Target, a YolD-like family protein from Bacillus: MLRDRGTIKWTAMMLPEHVARLKHDLAETKKTDKPIIDQQQTEEFESTIAYAMSVNKSLTFSVYNSGNINQLKGFTQYINYEKKMLHIKDLSHETHFIILDDIVGVSYD

Starting design, a minibinder of 66 residues: SLFRLAMELFERNADRLAERYERLDSEEARQLFYNRAWAAPVLHVRENGGPGDDEEFMRFLEAFMQ

Computed backbone of the complex, before any changes:
Amino acid sequence: MLRDRGTIKWTAMMLPEHVARLKHDLAETKKTDKPIIDQQQTEEFESTIAYAMSVNKSLTFSVYNSGNINQLKGFTQYINYEKKMLHIKDLSHETHFIILDDIVGVSYD
Amino acid sequence: SLFRLAMELFERNADRLAERYERLDSEEARQLFYNRAWAAPVLHVRENGGPGDDEEFMRFLEAFMQ
Repeated sequence: MLRDRGTIKWTAMMLPEHVARLKHDLAETKKTDKPIIDQQQTEEFESTIAYAMSVNKSLTFSVYNSGNINQLKGFTQYINYEKKMLHIKDLSHETHFIILDDIVGVSYD
Repeated sequence: SLFRLAMELFERNADRLAERYERLDSEEARQLFYNRAWAAPVLHVRENGGPGDDEEFMRFLEAFMQ
């Protein structure tokens, strides 16, 4: 039976590590005390992330969580544009799921 | 957010992207295409000031792949 090769197949082939199956409710929920990142800075992060992905370069992300900032270095493997969620594979080949709204810094090192 | 606008471009062109991906003959070419094709909508939306039409995006992607 012929299957639709287009949208479904592309998505499945491009989604192996980011299956959005068990997303938590965190995507749209923010802590009340989080730093505010303005729109210009958000767009800078988005562009940096996209470009680094295009050239397969790792980034160091500063991620705010519950009053703490933790650093994650890794390669962006997938971007869930709707949920603004990144799938990042670290140097140990473990995959992390990071919400864009939780990112407070992005650098090449 | 550029990601939200980029989703619109990606959704509209997903079939074309999948066809191009399937025609590639090597794992290396497919990986390069994958990395570039996921990034291209974001970069295009930023440069263009919006999603634009599908022809503009596909031209951007072709240039970006070079």

The site centres on a target helix carrying Glu46, Ala50, Tyr51, Met53 and Ser54, beside a strand and loop running from Gln77 to Tyr81. The binder has three helices and starts out engaging the site mainly through the first two. All structures and binding outcomes here are computational estimates based on predicted interfaces, and none has been measured. Each mutant is compared with the baseline, the best design so far, and a mutation is carried forward only if it ranks higher.

## Mutant 1: F3M

What happens when methionine replaces Phe3 in the binder's first helix?

Prediction: F3M ranks lower. Phe3 packs against target Glu46, Ile79, Tyr81, Lys84, Leu86 and Leu100, and its backbone hydrogen-bonds to Glu46. Methionine loses that bond and the contacts with Lys84 and Leu86. A flexible chain probably fills this largely hydrophobic pocket less well than a flat ring.

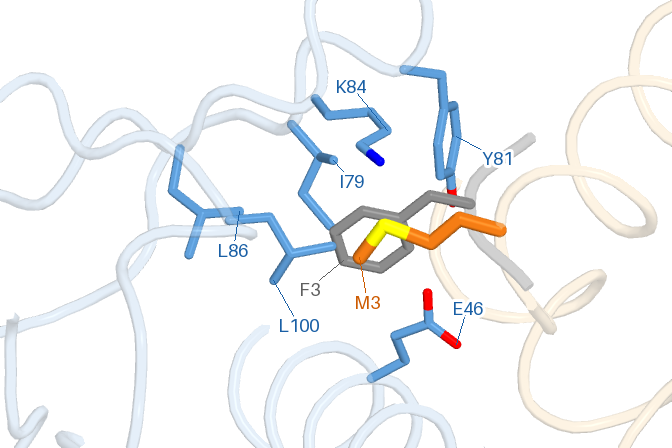
F3M, with the old side chain in gray, the new one in orange, and target residues including Glu46, Ile79 and Tyr81 in blue. Dashes in these pictures mark polar contacts in a single prediction; the text follows the consensus of the predictions, so the two can differ.

## Mutant 2: N35W

How does tryptophan fare in place of Asn35, in the binder's second helix?

Prediction: N35W is predicted to impair binding. Asparagine rests against target Ser54, whereas tryptophan meets Met53 and Asn56. Binder Ala39 also loses touch with Ser54, suggesting that the bulky ring shifts the neighbouring packing.

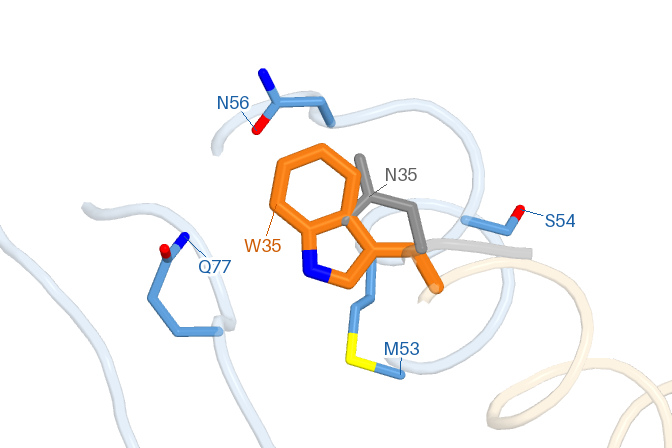
N35W beside target Met53, Ser54, Asn56 and Gln77.

## Mutant 3: L43Y

Further along that helix, what follows from changing Leu43 to tyrosine?

Prediction: L43Y is expected to be harmful. Leucine lies against target Ala50 and Tyr51. The tyrosine cannot be placed reliably, so its contacts offer no explanation.

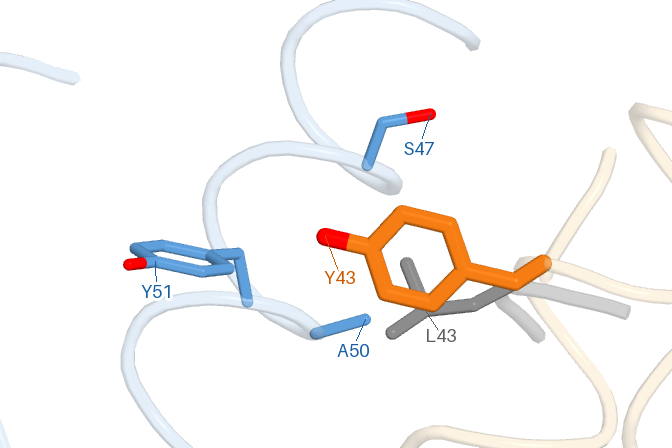
L43Y near target Ser47, Ala50 and Tyr51.

## Mutant 4: E19Y

What does tyrosine do in place of Glu19, in the binder's first helix?

Prediction: E19Y leaves the ranking about the same. Neither residue keeps in contact with the target. Binder Asn35 shifts from target Ser54 to Met53, with no evident benefit.

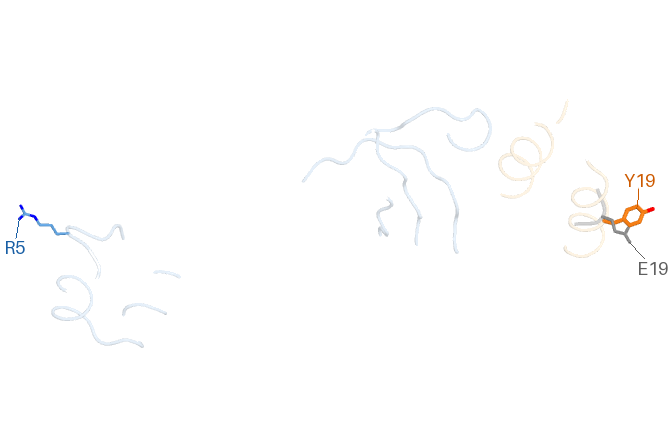
E19Y with target Arg5.

## Mutant 5: F3I

How does isoleucine compare with the binder's Phe3?

Prediction: F3I is predicted to impair binding. Isoleucine still touches target Glu46, Tyr81 and Leu100, but gives up Ile79, Lys84, Leu86 and the backbone hydrogen bond to Glu46. Though hydrophobic, this shorter, branched side chain apparently lacks the ring's reach.

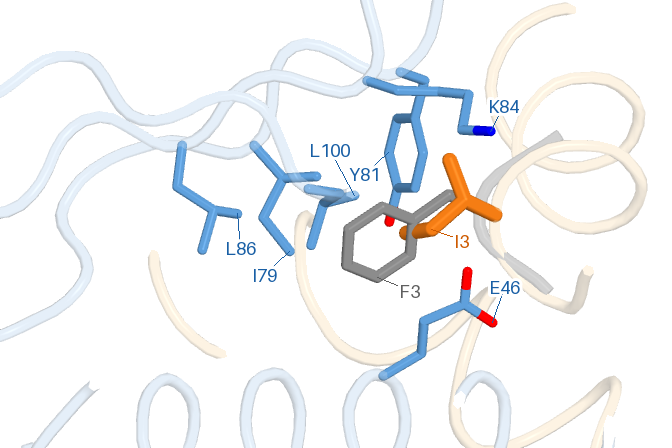
F3I among target Glu46, Ile79, Tyr81, Lys84, Leu86 and Leu100.

## Mutant 6: M7D

What happens when Met7, in the binder's first helix, becomes aspartate?

Prediction: M7D is predicted to improve binding greatly, and it enters the baseline. Methionine touches target Tyr81 and Glu82, while aspartate touches only Tyr81. Elsewhere, binder Phe3 gains target Ile49, binder Arg4 meets Tyr81, and binder Gln31 hydrogen-bonds to the backbone of target Gln77. Binder Phe3, Asn35 and Trp38 lose target Leu86, Ser54 and Tyr78, respectively. The shorter side chain may let the binder settle differently, since its own contact hardly explains the gain.

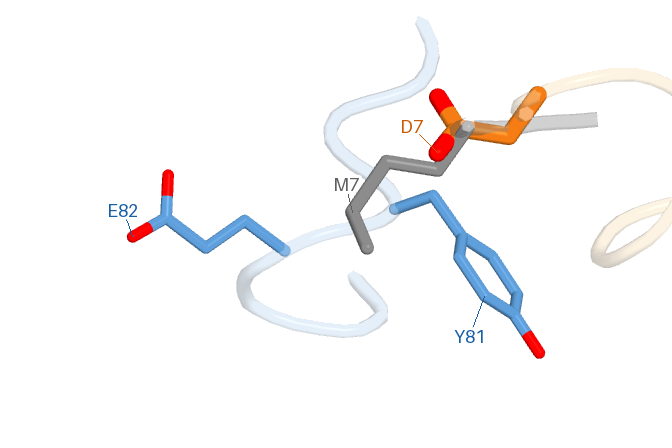
M7D beside target Tyr81 and Glu82.

## Mutant 7: F3W

With Asp7 in place, how does the binder respond to tryptophan at position 3?

Prediction: F3W ranks far lower. Tryptophan keeps the packing partners of Phe3 and adds target Lys84 and Leu86, while the hydrogen bond now goes to the backbone of Glu46. However, binder Arg4 loses target Tyr81, and binder Gln31 and Tyr34 stop packing against Gln77. The larger ring may wedge other parts of the interface apart.

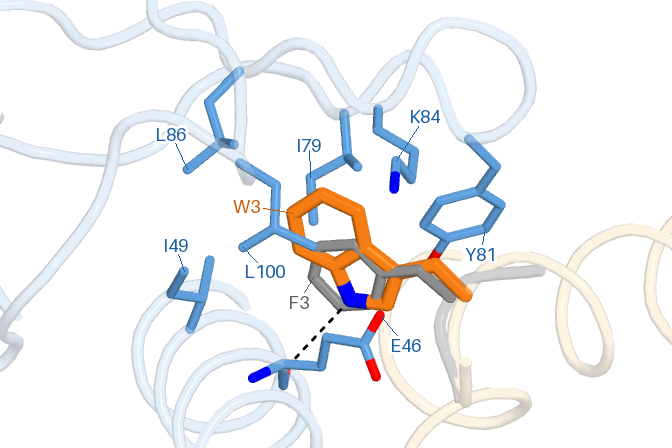
F3W among target residues including Glu46, Ile49, Tyr81, Lys84 and Leu86.

## Mutant 8: L43F

What does phenylalanine do in place of the binder's Leu43?

Prediction: L43F ranks higher and joins M7D in the baseline. Leucine by now touches only target Ala50, whereas phenylalanine also reaches Tyr51, although binder Arg46 stops packing against target Ser47. A nonpolar ring seems to suit this patch. Tyrosine's poorer result may reflect its hydroxyl group, or the earlier baseline on which it is tested.

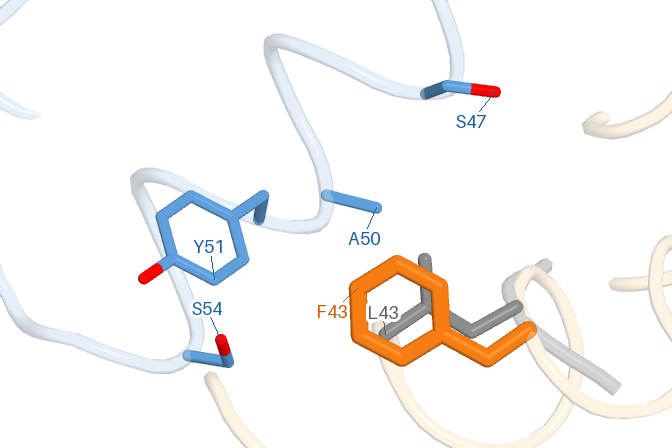
L43F near target Ser47, Ala50, Tyr51 and Ser54.

## Mutant 9: N35I

How does isoleucine fare in place of the binder's Asn35?

Prediction: N35I is predicted to be very harmful. In this baseline, asparagine packs against target Met53 and hydrogen-bonds to its backbone. Isoleucine's placement is uncertain, but its side chain cannot form such a bond, which may contribute to the drop.

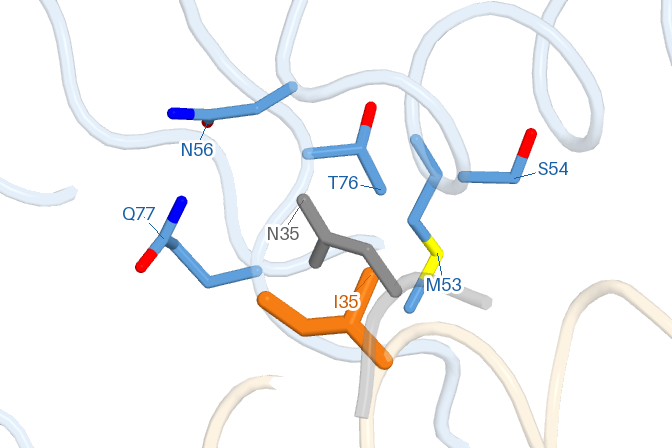
N35I with target Met53, Ser54, Asn56, Thr76 and Gln77.

## Mutant 10: D15E

What comes of lengthening Asp15, in the binder's first helix, to glutamate?

Prediction: D15E is predicted to be harmless, but brings no gain. Aspartate only grazes target Arg3, and glutamate finds no lasting partner. Binder Phe10 and Tyr21 lose target Trp10, and Tyr21 also loses Met13, hinting that these contacts matter little.

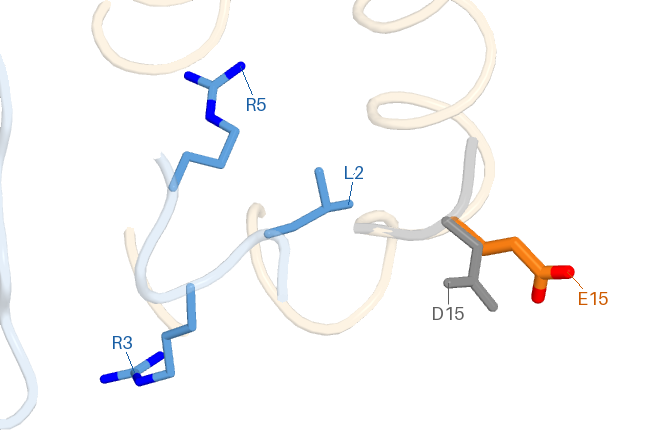
D15E with target Leu2, Arg3 and Arg5.

## Mutant 11: R4A

What if Arg4, in the binder's first helix, is shortened to alanine?

Prediction: R4A ranks about level with the baseline. Alanine touches target Tyr81 as arginine does, so the long, positively charged side chain appears dispensable.

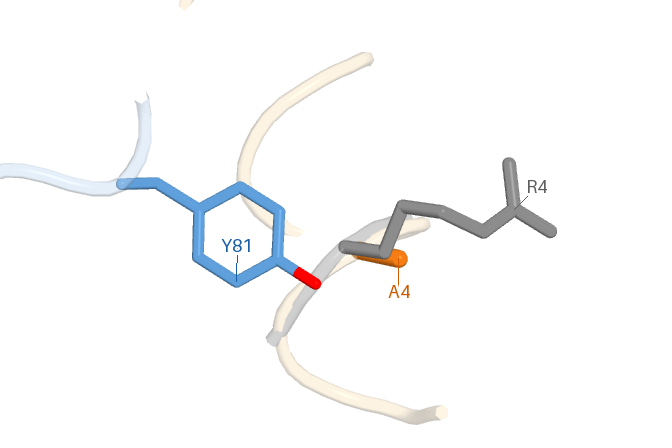
R4A beside target Tyr81.

## Mutant 12: P41S

How does serine compare with Pro41, in the binder's second helix?

Prediction: P41S is predicted to be helpful and is carried forward with M7D + L43F. Neither residue makes a lasting target contact, so contacts do not explain the gain. Proline lacks the backbone amide hydrogen used in helical hydrogen bonds, and replacing it may ease strain in a helix that carries much of the interface.

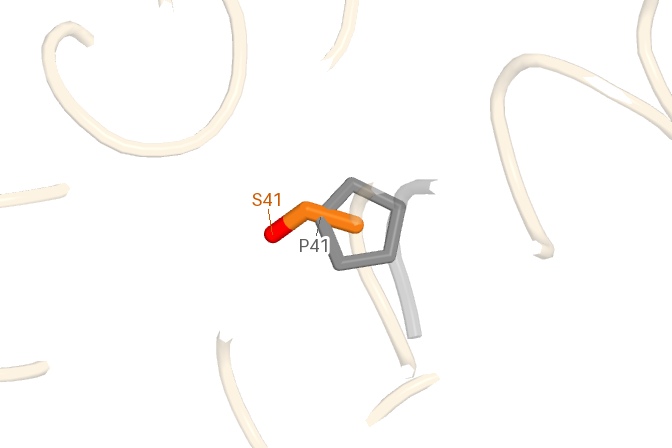
P41S, with no target residue near enough to be drawn.

## Mutant 13: Y21F

What happens when Tyr21, in the binder's first helix, becomes phenylalanine?

Prediction: Y21F leaves predicted binding essentially unchanged. Tyrosine lies against target Trp10, Met13 and Met14, and phenylalanine holds none of them consistently. This patch again seems to contribute little.

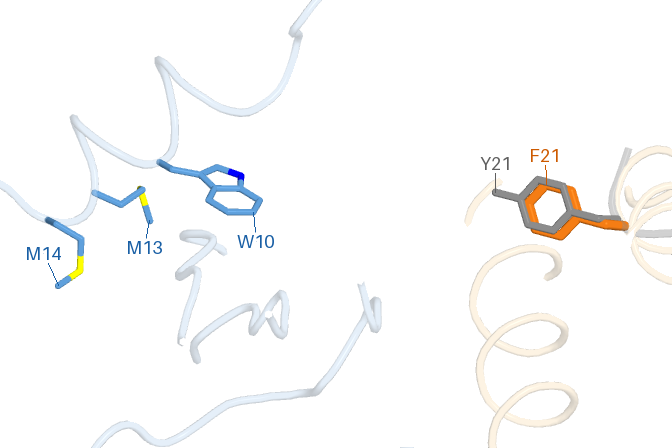
Y21F near target Trp10, Met13 and Met14.

## Mutant 14: L2N

What does asparagine do in place of Leu2, at the start of the binder's first helix?

Prediction: L2N ranks about the same. Leucine's packing against target Glu43 and Glu46 disappears, but the hydrogen bond from the binder's backbone to Glu46 survives. That bond may be this position's more useful contribution.

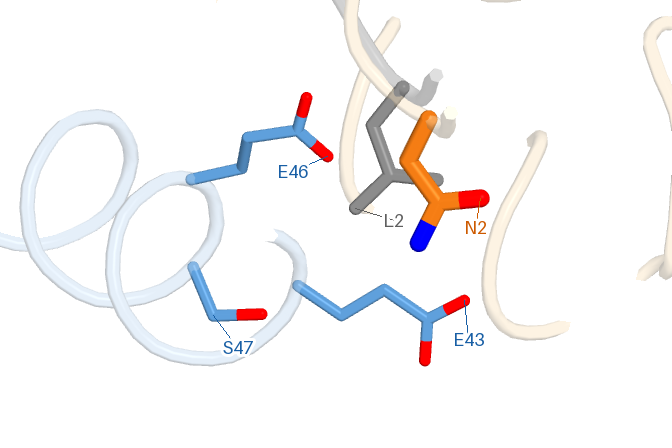
L2N beside target Glu43, Glu46 and Ser47.

## Mutant 15: W38M

How does methionine fare in place of Trp38, in the binder's second helix?

Prediction: W38M is predicted to be neutral. Both residues pack against target Met53 and Ile79, so a smaller hydrophobic side chain seems sufficient. Binder Asn35 loses its hydrogen bond to Met53, which suggests that this bond alone does not explain the N35I result.

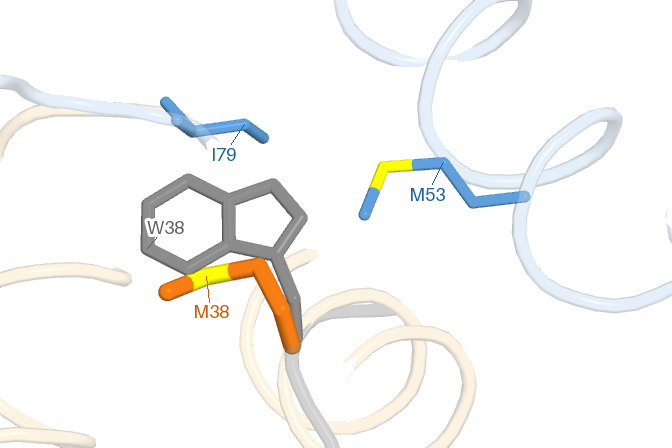
W38M with target Met53 and Ile79.

## Mutant 16: R36S

In the same helix, what follows from changing Arg36 to serine?

Prediction: With R36S, the ranking hardly moves. Arginine only brushes target Ser54 in this baseline, so there is probably little to lose. Serine has no persistent target contact, while binder Leu32 picks up target Asn56.

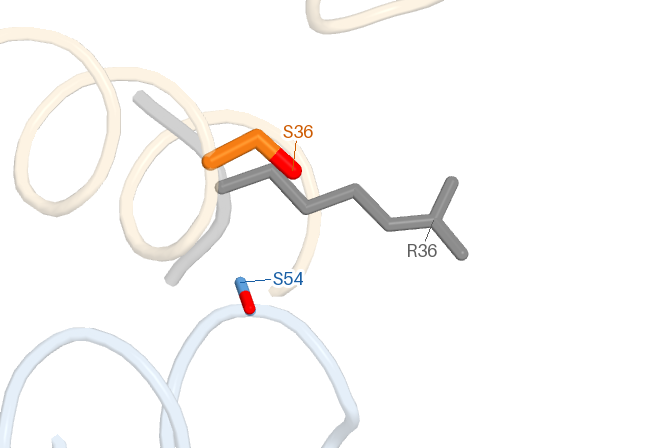
R36S near target Ser54.

## Mutant 17: F64S

What if Phe64, in the binder's third helix, becomes serine?

Prediction: F64S is expected neither to improve nor to impair binding. Phenylalanine rests on target Ser54 and serine does not keep that contact, which therefore appears expendable.

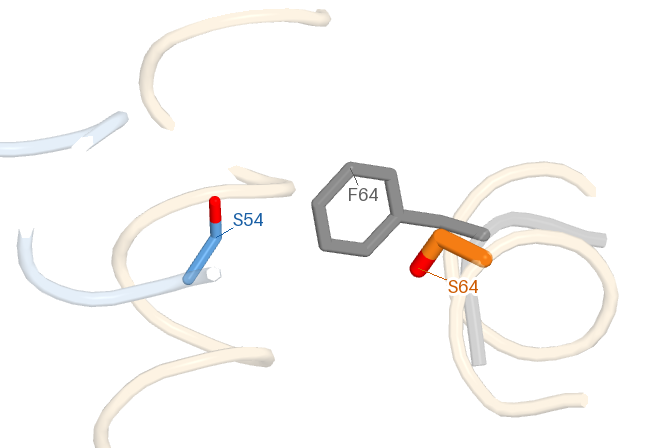
F64S with target Ser54.

## What this target wants

The best design carries M7D + P41S + L43F, ranks far higher than the start and has a confidently predicted interface: SLFRLADELFERNADRLAERYERLDSEEARQLFYNRAWAASVFHVRENGGPGDDEEFMRFLEAFMQ

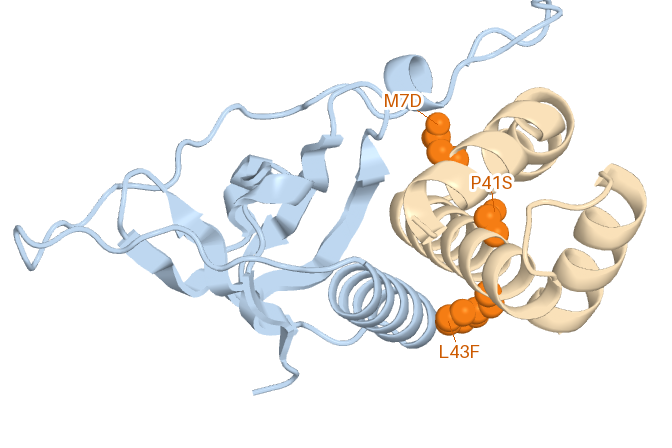
The whole final complex, with the target in pale blue, the binder in pale orange and the side chains of M7D + P41S + L43F as orange spheres.

The predictions favor phenylalanine at binder position 3, in the pocket formed by target Glu46, Ile49, Ile79, Tyr81 and Leu100, and again at position 43, against target Ala50 and Tyr51. They prefer aspartate to methionine at position 7, beside target Tyr81, and a small, polar asparagine at position 35, beside target Met53. Position 38 accepts either tryptophan or methionine against target Met53 and Ile79. Binder Tyr34, Ala39 and Val42 also line the interface, but their alternatives are untested.

The individual mutations at binder positions 2, 4, 15, 19, 21, 36 and 64 make little predicted difference, even where contacts vanish. The choices to avoid, according to the predictions, are methionine, isoleucine or tryptophan at position 3, large hydrophobic residues at 35, tyrosine at 43, and proline within the helix at 41, where serine ranks higher.